# Reshaping a three-helix binder for the acetyltransferase YsnE

The target is YsnE, a putative N-acetyltransferase from Alphaproteobacteria; the chain used here may be one domain of a larger protein. Enzymes of this kind transfer an acetyl group from acetyl-CoA to an amine.

Target sequence: MITIETLTEPTPGFADLVETHTTFCDGTAPPESCHRLPISALFTPDLTVWTASENGTLYGMGAMKALSDTEGEIKSMHTRAAARGKGIARILLETIIQEARRRGYTGLWLETGVHPDFAAARALYTAFGFTETGPFGSYTRDPHSVFMTLDLTADSKAKAHT

The binder is a minibinder of 67 residues, built from three helices.

Starting design: MKTQEEKDRERDRELMKIYGKLLREAVKRGDYEEYIEIAFDAYNRFKTPEAKMYALMLMLEGIERLQ

Structure prediction before any mutation:
């Protein structure tokens, strides 16, 4: 069984752990190699992160960033190669869309790649009803990027009857 | 006398040194797919909640570097 969890708050001891690890890295590696993200990077009010696990093993994650009170961006979608055939990306995407609808969002947006390596991701998004669009938010046109959107205001009236 | 939680915390801190080295090598190669895989492995090896959360932070950073 696949379990989806939402990151809601930092665990005790996390701040101390980050500080200790950062101190270790400063003596051995460049700053950009030591992951100096603030603790709040995981818990900003505009970012929601989900994890997908099976039998206690983490296989995937995904996030949604609030672009406005009514629009969200899907970000940080990733599933391990070892998770192929488990439906992890589908379940994460279903979960994100359900939460976007619960919030009353009117649309979801994402950026992905044009390269054939991203064809599976584009196919998954297309199967969920995403369509191509132009750049959104702070994005600009980029020949290597595909932008997609899902209109949440038009509830699907067509059900899978088969 | 150490509790199981204290033993797990010590074990995870030692593992963080090993994973930190692997992550730095992946960054030197610019290999952020490997970086993300290392972070997933670390998450699944860690016992303590704080170490697991740290691994999630690393996953997010690696994914962002891939764009």
């Amino acid at each position: 069984m696949i379990t989806i969890e939402t990151l809601t708050e930092p665990t005790p001891g996390f701040a101390d752990l980050v500080e200790t690890h950062t101190t270790f890295c400063d003596g051995t590696a460049p700053p950009e190699s030591c992951h100096r993200l603030p603790i709040s990077a995981l818990f900003t009010p505009d970012l929601t992160v989900w994890t997908a696990s099976e039998n206690g093993t983490l296989y995937g994650m995904g996030a949604m960033k609030a672009l406005s009170d009514t629009e969200g961006e899907i970000k940080s979608m990733h599933t391990r190669a070892a998770a192929r055939g488990k439906g992890i990306a589908r379940i994460l995407l279903e979960t994100i869309i359900q939460e976007a609808r619960r919030r009353g969002y009117t649309g979801l947006w994402l950026e992905t790649g044009v390269h054939p390596d991203f064809a599976a991701a584009r196919a998954l998004y297309t199967a969920f009803g995403f369509t191509e669009t132009g750049p959104f938010g702070s994005y600009t046109r980029d020949p290597h990027s595909v932008f997609m959107t899902l209109d949440l205001t038009a509830d699907s009236k067509a059900k899978a009857h088969t | 006398m150490k509790t199981q939680e204290e033993k797990d915390r010590e074990r995870d801190r030692e593992l963080m040194k090993i994973y930190g080295k692997l992550l730095r090598e992946a960054v030197k190669r610019g290999d952020y797919e490997e970086y993300i895989e290392i972070a997933f492995d670390a998450y699944n090896r860690f016992k303590t909640p704080e170490a697991k959360m740290y691994a999630l932070m690393l996953m997010l950073e690696g994914i962002e570097r891939l764009q």

The site on the target combines several surfaces. One helix offers Phe14, Leu17, Val18, His21 and Phe24. The loop before it runs through Leu7, Glu9, Pro10 and Thr11. Further along lie His35, Leu37 and Leu42, then a strand with Leu58, Tyr59, Gly60 and Met61, and beside it His78 and Arg80. Much of this is greasy, with polar and charged groups at intervals.

In the starting model, binder helix 1 lies near the target's Leu17 and His21, helix 2 faces Leu58 and Arg80, and helix 3 reaches from Thr11 across to Met61. Both the structures and the verdicts below are computed; nothing here has been measured in a laboratory.

Each variant changes one residue of the template, meaning the best design so far. The replacement and the old contacts come first, leaving room for a guess before the outcome.

1. Phe40 to Leu changes the middle of binder helix 2. In the template, Phe40 lies against the target's Leu58, Tyr59, Gly60, His78 and Arg80. The replacement is disfavored by the calculation, by a plain margin, and the template stays as it is. The model gives no reliable placement for the variant, so its new contacts can't be read. A likely reason is that leucine lacks the broad aromatic ring that covers this mixed patch.

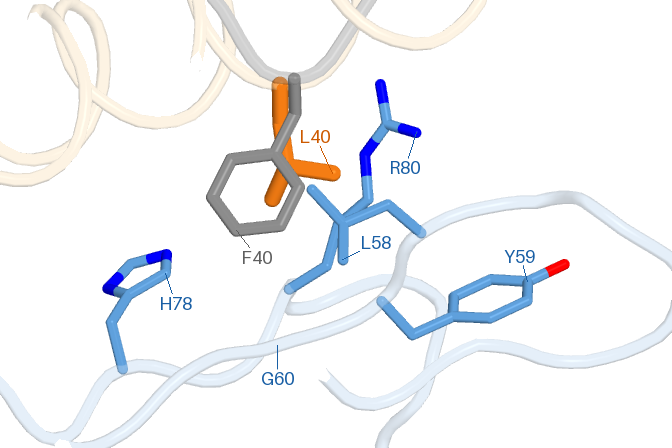
Close-up of Phe40 to Leu, with the old side chain in gray, the new one in orange and the target's Leu58, Tyr59, Gly60, His78 and Arg80 in blue. Here and below, any dashes link polar atoms that lie close in one sampled model; only those that persist from model to model count as bonds in the text.

2. Glu37 to Tyr sits one helical turn before Phe40. The template's Glu37 forms a salt bridge with the target's Arg80. This variant is predicted to impair binding by a large margin, and Glu37 is kept. Its pose is too uncertain to show what Tyr37 would touch. The probable cost is the negative charge, which tyrosine can't supply opposite an arginine.

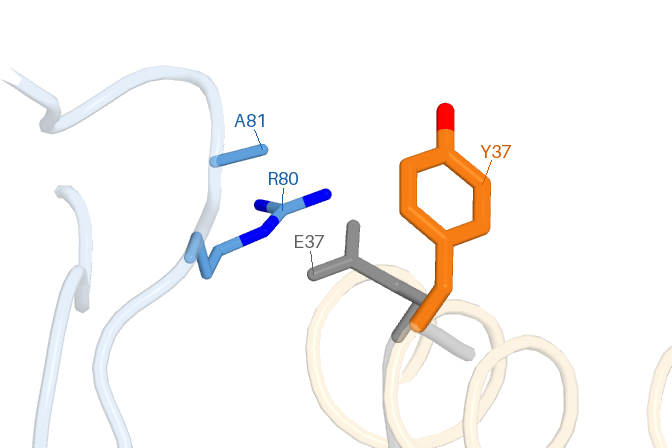
Close-up of Glu37 to Tyr, with the target's Arg80 and Ala81 drawn.

3. Gln67 to Arg alters the last residue of the binder, in its loose tail. Gln67 makes only slight contact with the target's Glu111. The calculation sees no real change, and the template keeps Gln67. In the model, Arg67 forms a salt bridge with the target's Asp142. Perhaps a charge pair at a chain end, where side chains are often mobile and exposed to water, adds little.

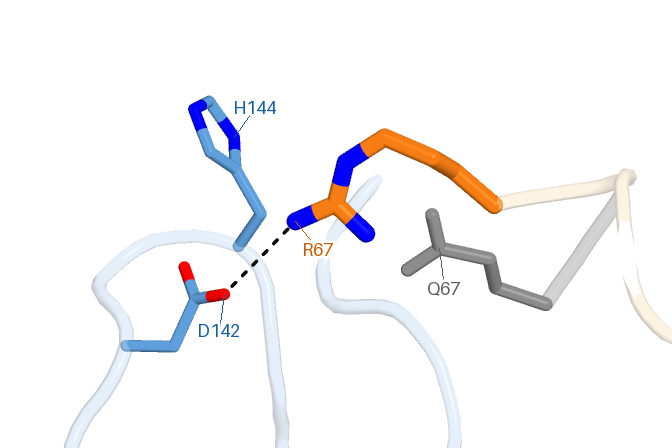
Close-up of Gln67 to Arg, with the target's Asp142 and His144 drawn.

4. Arg24 to Met falls in binder helix 1, where Arg24 rests against the target's Ala29. The predicted effect is neutral, and Arg24 remains. Met24 touches the same alanine. Elsewhere, binder Arg13 gains Thr20 and Met57 gains Phe14, while Met53 loses Thr11, Tyr54 loses Phe14 and Leu56 loses Leu7. With the local contact preserved and the distant changes mixed, a level result is unsurprising.

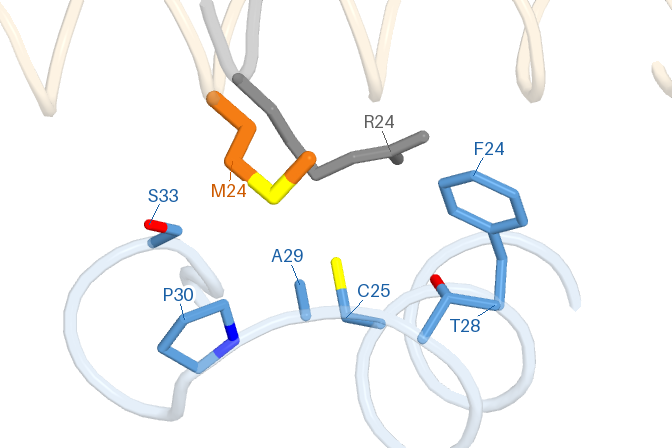
Close-up of Arg24 to Met, with the target's Phe24, Cys25, Thr28, Ala29, Pro30 and Ser33 drawn.

5. Leu56 to Asn is in binder helix 3, where Leu56 sits against the target's Leu7 and Thr51. The replacement is plainly disfavored by the calculation, so the template retains leucine. Asn56 keeps Leu7 and picks up Met61 but gives up Thr51. Three contacts made by other binder residues also disappear: Met16 with Leu17, Asn44 with Leu58 and Pro49 with Thr11. Asparagine is smaller and more polar than leucine, which probably suits these nonpolar neighbors less well.

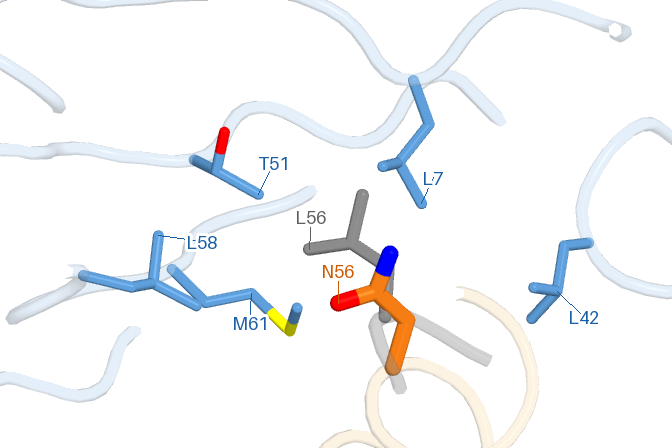
Close-up of Leu56 to Asn, with the target's Leu7, Leu42, Thr51, Leu58 and Met61 drawn.

6. Ala51 to Met introduces a much longer side chain near the start of binder helix 3. Ala51 only grazes the target's Leu17. The variant is rated about level with the template, which is left unaltered. Met51 reaches the target's Thr20, but the whole binder shifts in the model. Met57 gains Ile39, while Met16 loses Leu17, Pro49 loses Thr11 and Glu50 loses Phe14. The extra bulk may buy a contact at the expense of others.

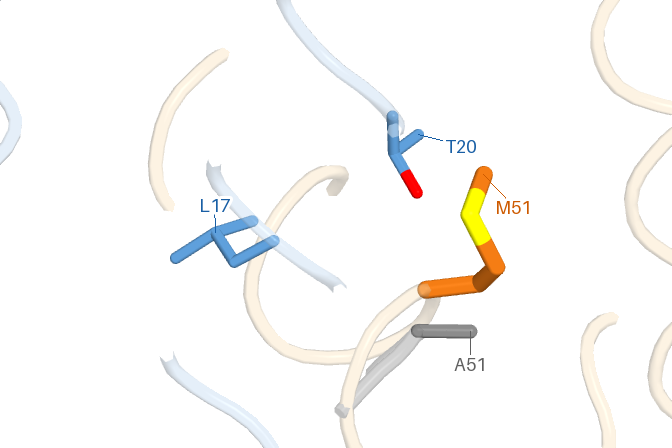
Close-up of Ala51 to Met, with the target's Leu17 and Thr20 drawn.

7. Glu37 to His returns to the binder residue that pairs with the target's Arg80. The variant is predicted to impair binding, a plain step down, and the glutamate stays in the template. No dependable pose emerges, so the contacts of His37 are unknown. Histidine, neutral or positively charged, can't replace the negative charge that Arg80 attracts.

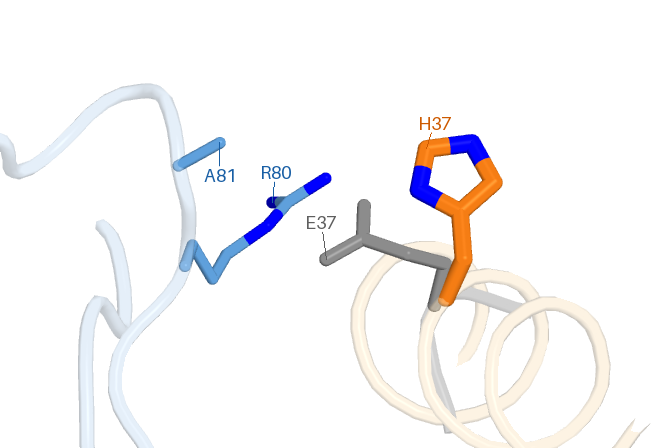
Close-up of Glu37 to His, with the target's Arg80 and Ala81 drawn.

8. Met16 to Leu exchanges one nonpolar side chain for another in binder helix 1. Met16 lies against the target's Leu17 and His21. The calculation has no clear preference, and the template keeps methionine. Leu16 has only light contact with Leu17, Thr20, His21 and Phe24. Binder Met53 also loses Thr11, and Met57 loses Leu37. The similar greasy character of the two side chains may explain why so little changes.

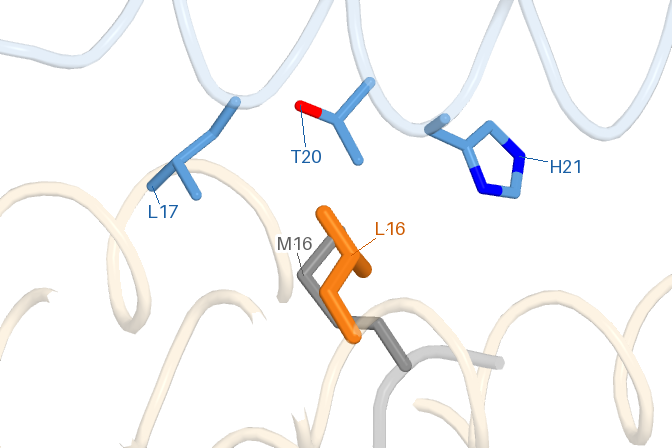
Close-up of Met16 to Leu, with the target's Leu17, Thr20 and His21 drawn.

9. Glu37 to Arg reverses the charge at a binder position that forms a salt bridge with the target's Arg80. The calculation disfavors it by a plain margin, and the template is unchanged. The variant's pose is again unreliable, so its contacts can't be described. The likely problem is simple: two positive charges near each other repel.

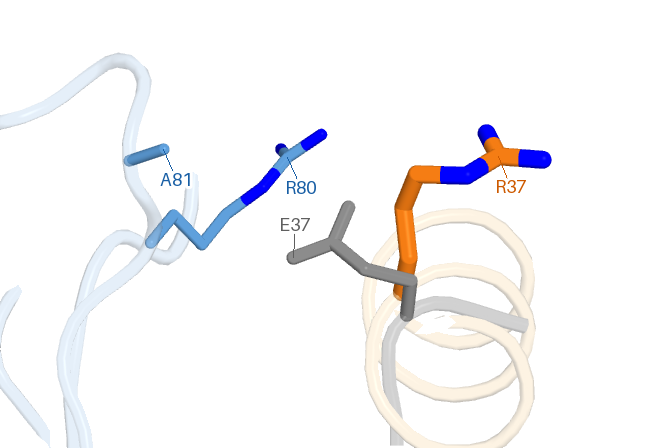
Close-up of Glu37 to Arg, with the target's Arg80 and Ala81 drawn.

10. Glu61 to Ser shortens a side chain late in binder helix 3. Glu61 hydrogen-bonds to the target's His35 and also rests against His35 and Leu37. The predicted effect is negligible, and Glu61 is retained. Ser61 still meets Leu37 but loses His35 altogether. The hydrogen bond may therefore contribute little to the prediction, perhaps because polar groups can bond to water instead.

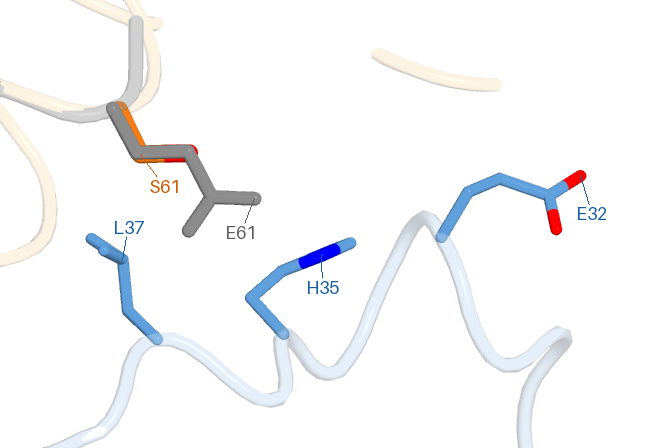
Close-up of Glu61 to Ser, with the target's Glu32, His35 and Leu37 drawn.

11. Leu58 to Met concerns a helix 3 residue with no lasting contact with the target. The variant comes out even with the template, which does not change. Met58 has no lasting target contact either. Elsewhere, the binder's Arg24 loses Ala29, Asp41 loses its salt bridge with Arg80 and Met53 loses Thr11, yet the rating hardly moves. The contacts alone don't explain that; the replacement itself is mild, nonpolar for nonpolar.

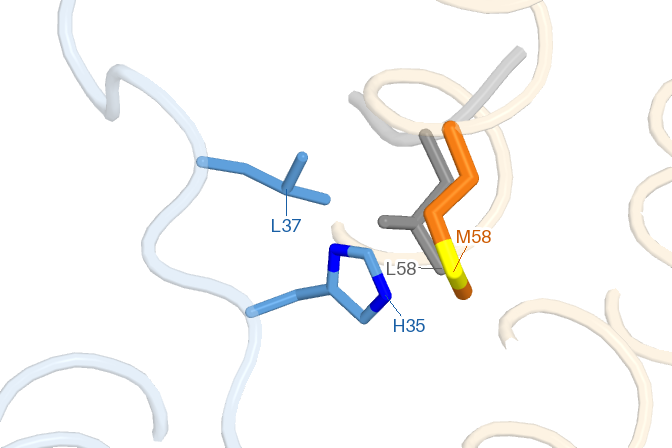
Close-up of Leu58 to Met, with the target's His35 and Leu37 drawn.

12. Ile63 to Tyr lies near the end of binder helix 3. Ile63 nestles against the target's Met61, Ser76 and His78. The replacement is predicted to impair binding, by a plain amount, and isoleucine remains. The new contacts can't be trusted in this model. Tyrosine is bulkier and carries a polar hydroxyl, so it may not fit the space that isoleucine fills.

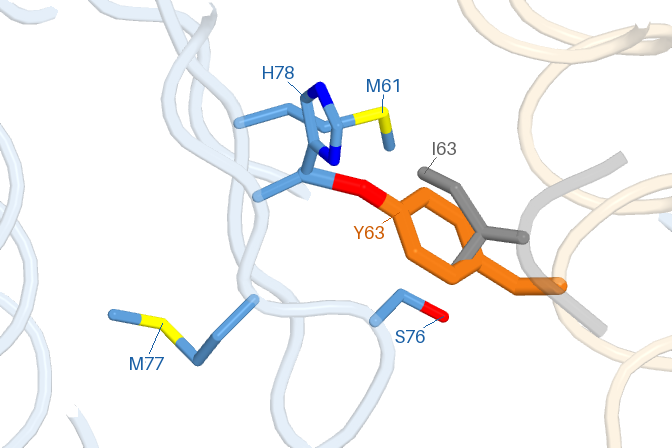
Close-up of Ile63 to Tyr, with the target's Met61, Ser76, Met77 and His78 drawn.

13. Tyr43 to Leu sits one turn after Phe40 in binder helix 2. Tyr43 rests against the target's Leu58. The calculation disfavors this variant heavily, and the template keeps Tyr43. No trustworthy pose is available to show what Leu43 does. Losing the aromatic ring is a plausible cause, though a single old contact hardly accounts for so large a drop.

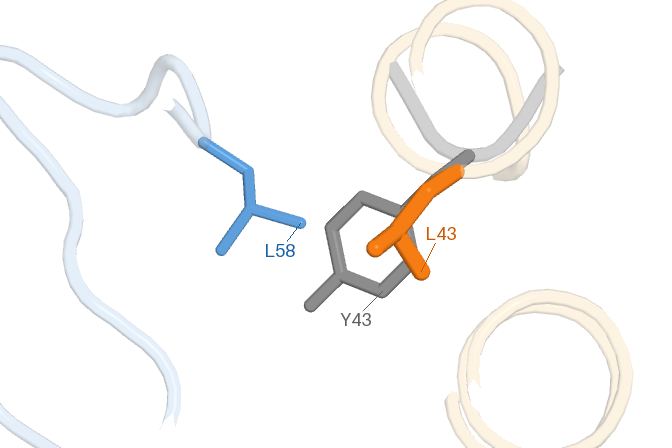
Close-up of Tyr43 to Leu, with the target's Leu58 drawn.

14. Phe40 to Met puts a flexible, unbranched side chain where the binder's phenylalanine covers the target's Leu58, Tyr59, Gly60, His78 and Arg80. The variant is disfavored, again plainly, and the template holds on to Phe40. Its modelled placement is too uncertain to interpret. Methionine is nonpolar but not aromatic, so the missing ring is the likeliest explanation.

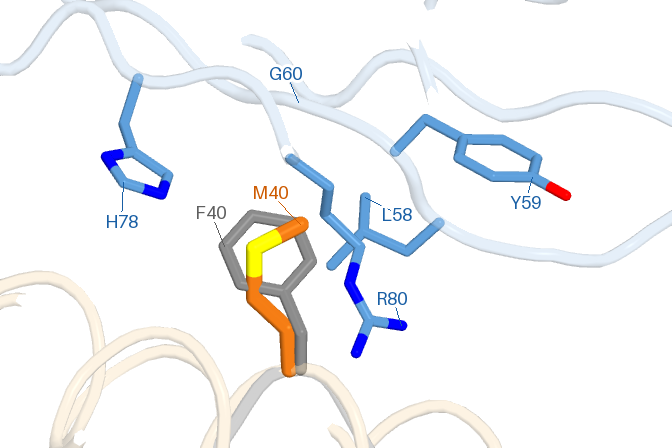
Close-up of Phe40 to Met, with the target's Leu58, Tyr59, Gly60, His78 and Arg80 drawn.

15. Met53 to Gln swaps a nonpolar side chain for a polar one of similar length in binder helix 3. Met53 lies against the target's Pro10, Thr11, Phe14 and Phe43. The replacement is strongly favored by the calculation, and Gln53 becomes part of the template. It keeps all four contacts, adds Leu7, and hydrogen-bonds to the backbone of Glu9 and Thr11 as well as to the side chain of Thr11. Tyr54 gains Phe24, Leu56 gains Leu42 and Met57 gains Val18, while Asp41 loses its salt bridge with Arg80. The polar amide probably suits this loop because it can form hydrogen bonds that methionine can't.

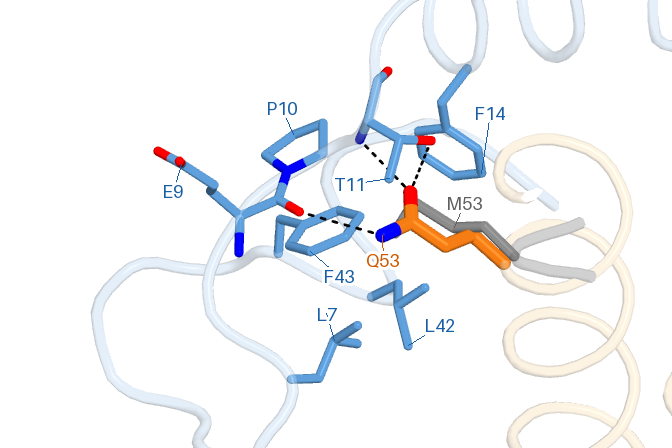
Close-up of Met53 to Gln, with the target's Leu7, Glu9, Pro10, Thr11, Phe14, Leu42 and Phe43 drawn.

16. Asp41 to Gln is made on the template that now carries Gln53. There, binder Asp41 only brushes the target's Arg80. The variant is predicted to impair binding, by a plain margin, so Asp41 stays. Gln41 has the same faint contact with Arg80, so contacts alone don't explain the result. Removing a negative charge near an arginine may matter even without a close salt bridge.

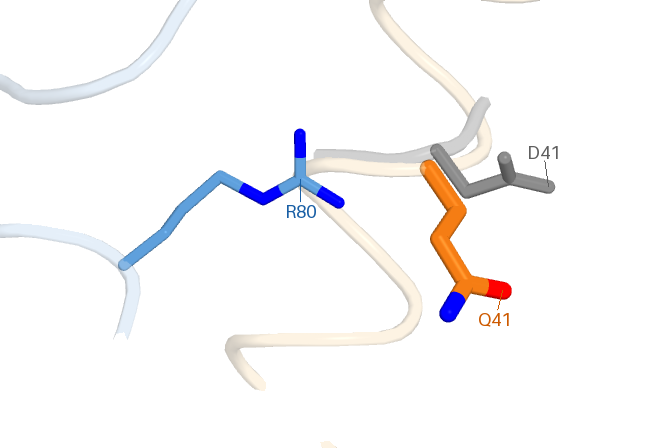
Close-up of Asp41 to Gln, with the target's Arg80 drawn.

17. Phe40 to Met is now tried alongside Gln53. Phe40 still covers the target's Leu58, Tyr59, Gly60, His78 and Arg80. The calculation disfavors the replacement plainly, and phenylalanine is kept. This time the pose is readable: Met40 touches Leu58, Tyr59 and Arg80 but no longer Gly60 or His78. That fits the idea that a side chain without an aromatic ring covers less of the patch.

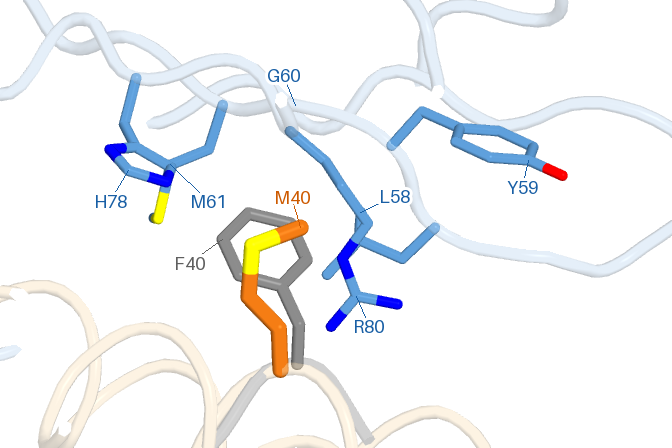
Close-up of Phe40 to Met in the template with Gln53, with the target's Leu58, Tyr59, Gly60, Met61, His78 and Arg80 drawn.

18. Leu56 to Ala trims a binder side chain that, in the current template, meets the target's Leu7, Leu42 and Thr51. The variant is predicted to impair binding by a large margin, and the template keeps leucine. Ala56 retains only Leu7. Nearby, Gln53 loses its contact and hydrogen bond with the Thr11 side chain and gains a hydrogen bond to Thr8; Pro49 also loses Thr11, while Met57 gains Ile39. Alanine is probably too small to fill the space.

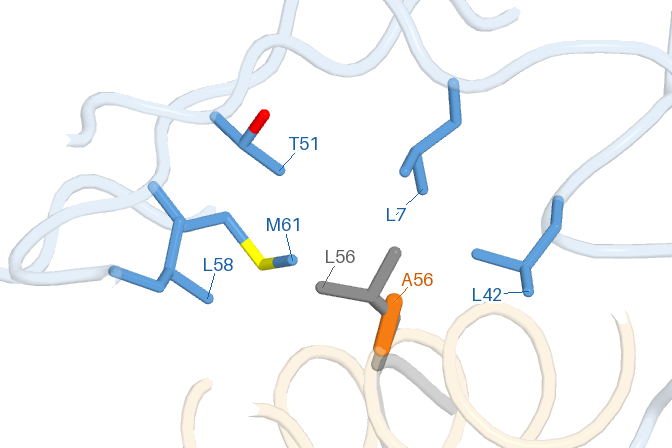
Close-up of Leu56 to Ala, with the target's Leu7, Leu42, Thr51, Leu58 and Met61 drawn.

19. Gly20 to Leu adds a side chain where binder helix 1 has none. Gly20 makes only marginal contact with the target's Phe24. The calculation strongly favors the replacement, and Leu20 joins Gln53 in the template. Leu20 lies against His21 and Phe24. Around it, Met16 gains Thr20, Lys21 gains Phe24 and Arg24 gains Ser33, while Tyr54 loses Phe24 and Leu56 loses Leu7. The likely benefit is a nonpolar side chain meeting the greasy face of Phe24.

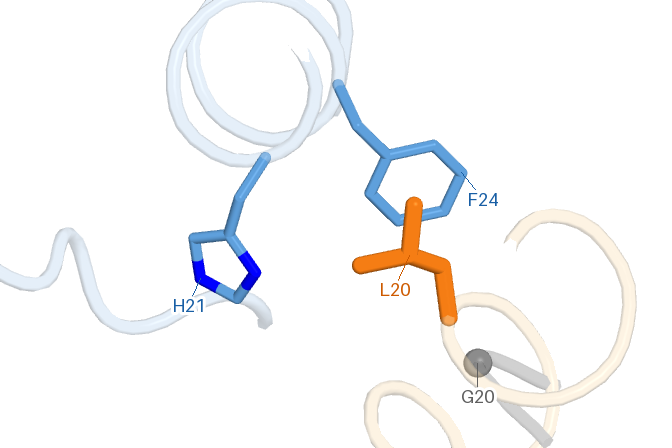
Close-up of Gly20 to Leu, with the target's His21 and Phe24 drawn.

The best design overall carries two replacements, Met53 to Gln and Gly20 to Leu, and is predicted to be far better than the starting design.

Final design: MKTQEEKDRERDRELMKIYLKLLREAVKRGDYEEYIEIAFDAYNRFKTPEAKQYALMLMLEGIERLQ

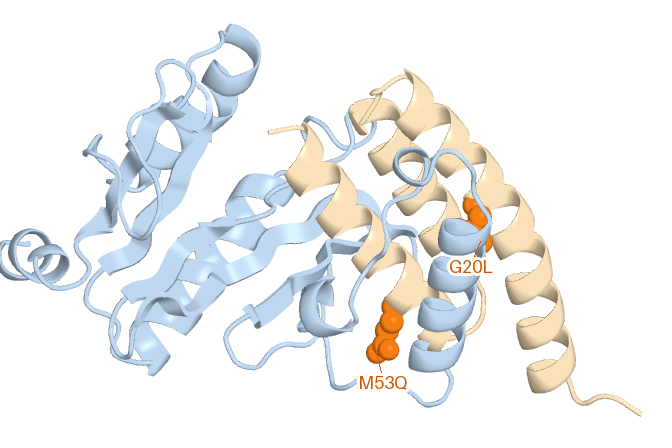
The whole final complex, with the target in pale blue, the binder in pale orange and the side chains that differ from the start shown as orange spheres.

What does this target want from a binder? The predictions favor an aromatic anchor in the middle of helix 2. Phe40 spreads over the target's Leu58, Tyr59, Gly60, His78 and Arg80, and neither leucine nor methionine replaces it well. Tyr43, against Leu58, also appears important, although leucine is the only alternative tried.

Near the target's Arg80, the predictions favor negative charge. Glu37 should stay: tyrosine, histidine and arginine are all disfavored there. Asp41 is also better kept than changed to glutamine, but its salt bridge comes and goes between models, so its role is less certain.

On helix 3, position 56 calls for a side chain that is both nonpolar and large enough to reach its neighbors; asparagine and alanine each fall short. Ile63 is preferred to tyrosine beside Met61, Ser76 and His78. Position 53 is different. Although Phe14 and Phe43 are close by, the neighboring loop also offers hydrogen-bonding partners at Glu9 and Thr11, and glutamine serves both settings. A greasy neighborhood can still reward a well-placed polar group.

On helix 1, position 20 benefits from leucine against His21 and Phe24. An empty spot facing a nonpolar surface is worth filling, but size alone is no guarantee: methionine at position 51 finds a new contact without a predicted gain.

Other positions look tolerant of the changes tried: Met16 to Leu, Arg24 to Met, Leu58 to Met, Glu61 to Ser and Gln67 to Arg. Even a new salt bridge at the tail brings no clear benefit. For this target, the predictions favor protecting the aromatic and acidic residues of helix 2, keeping the nonpolar contacts of helix 3, and adding polar groups where the target's loop can answer them.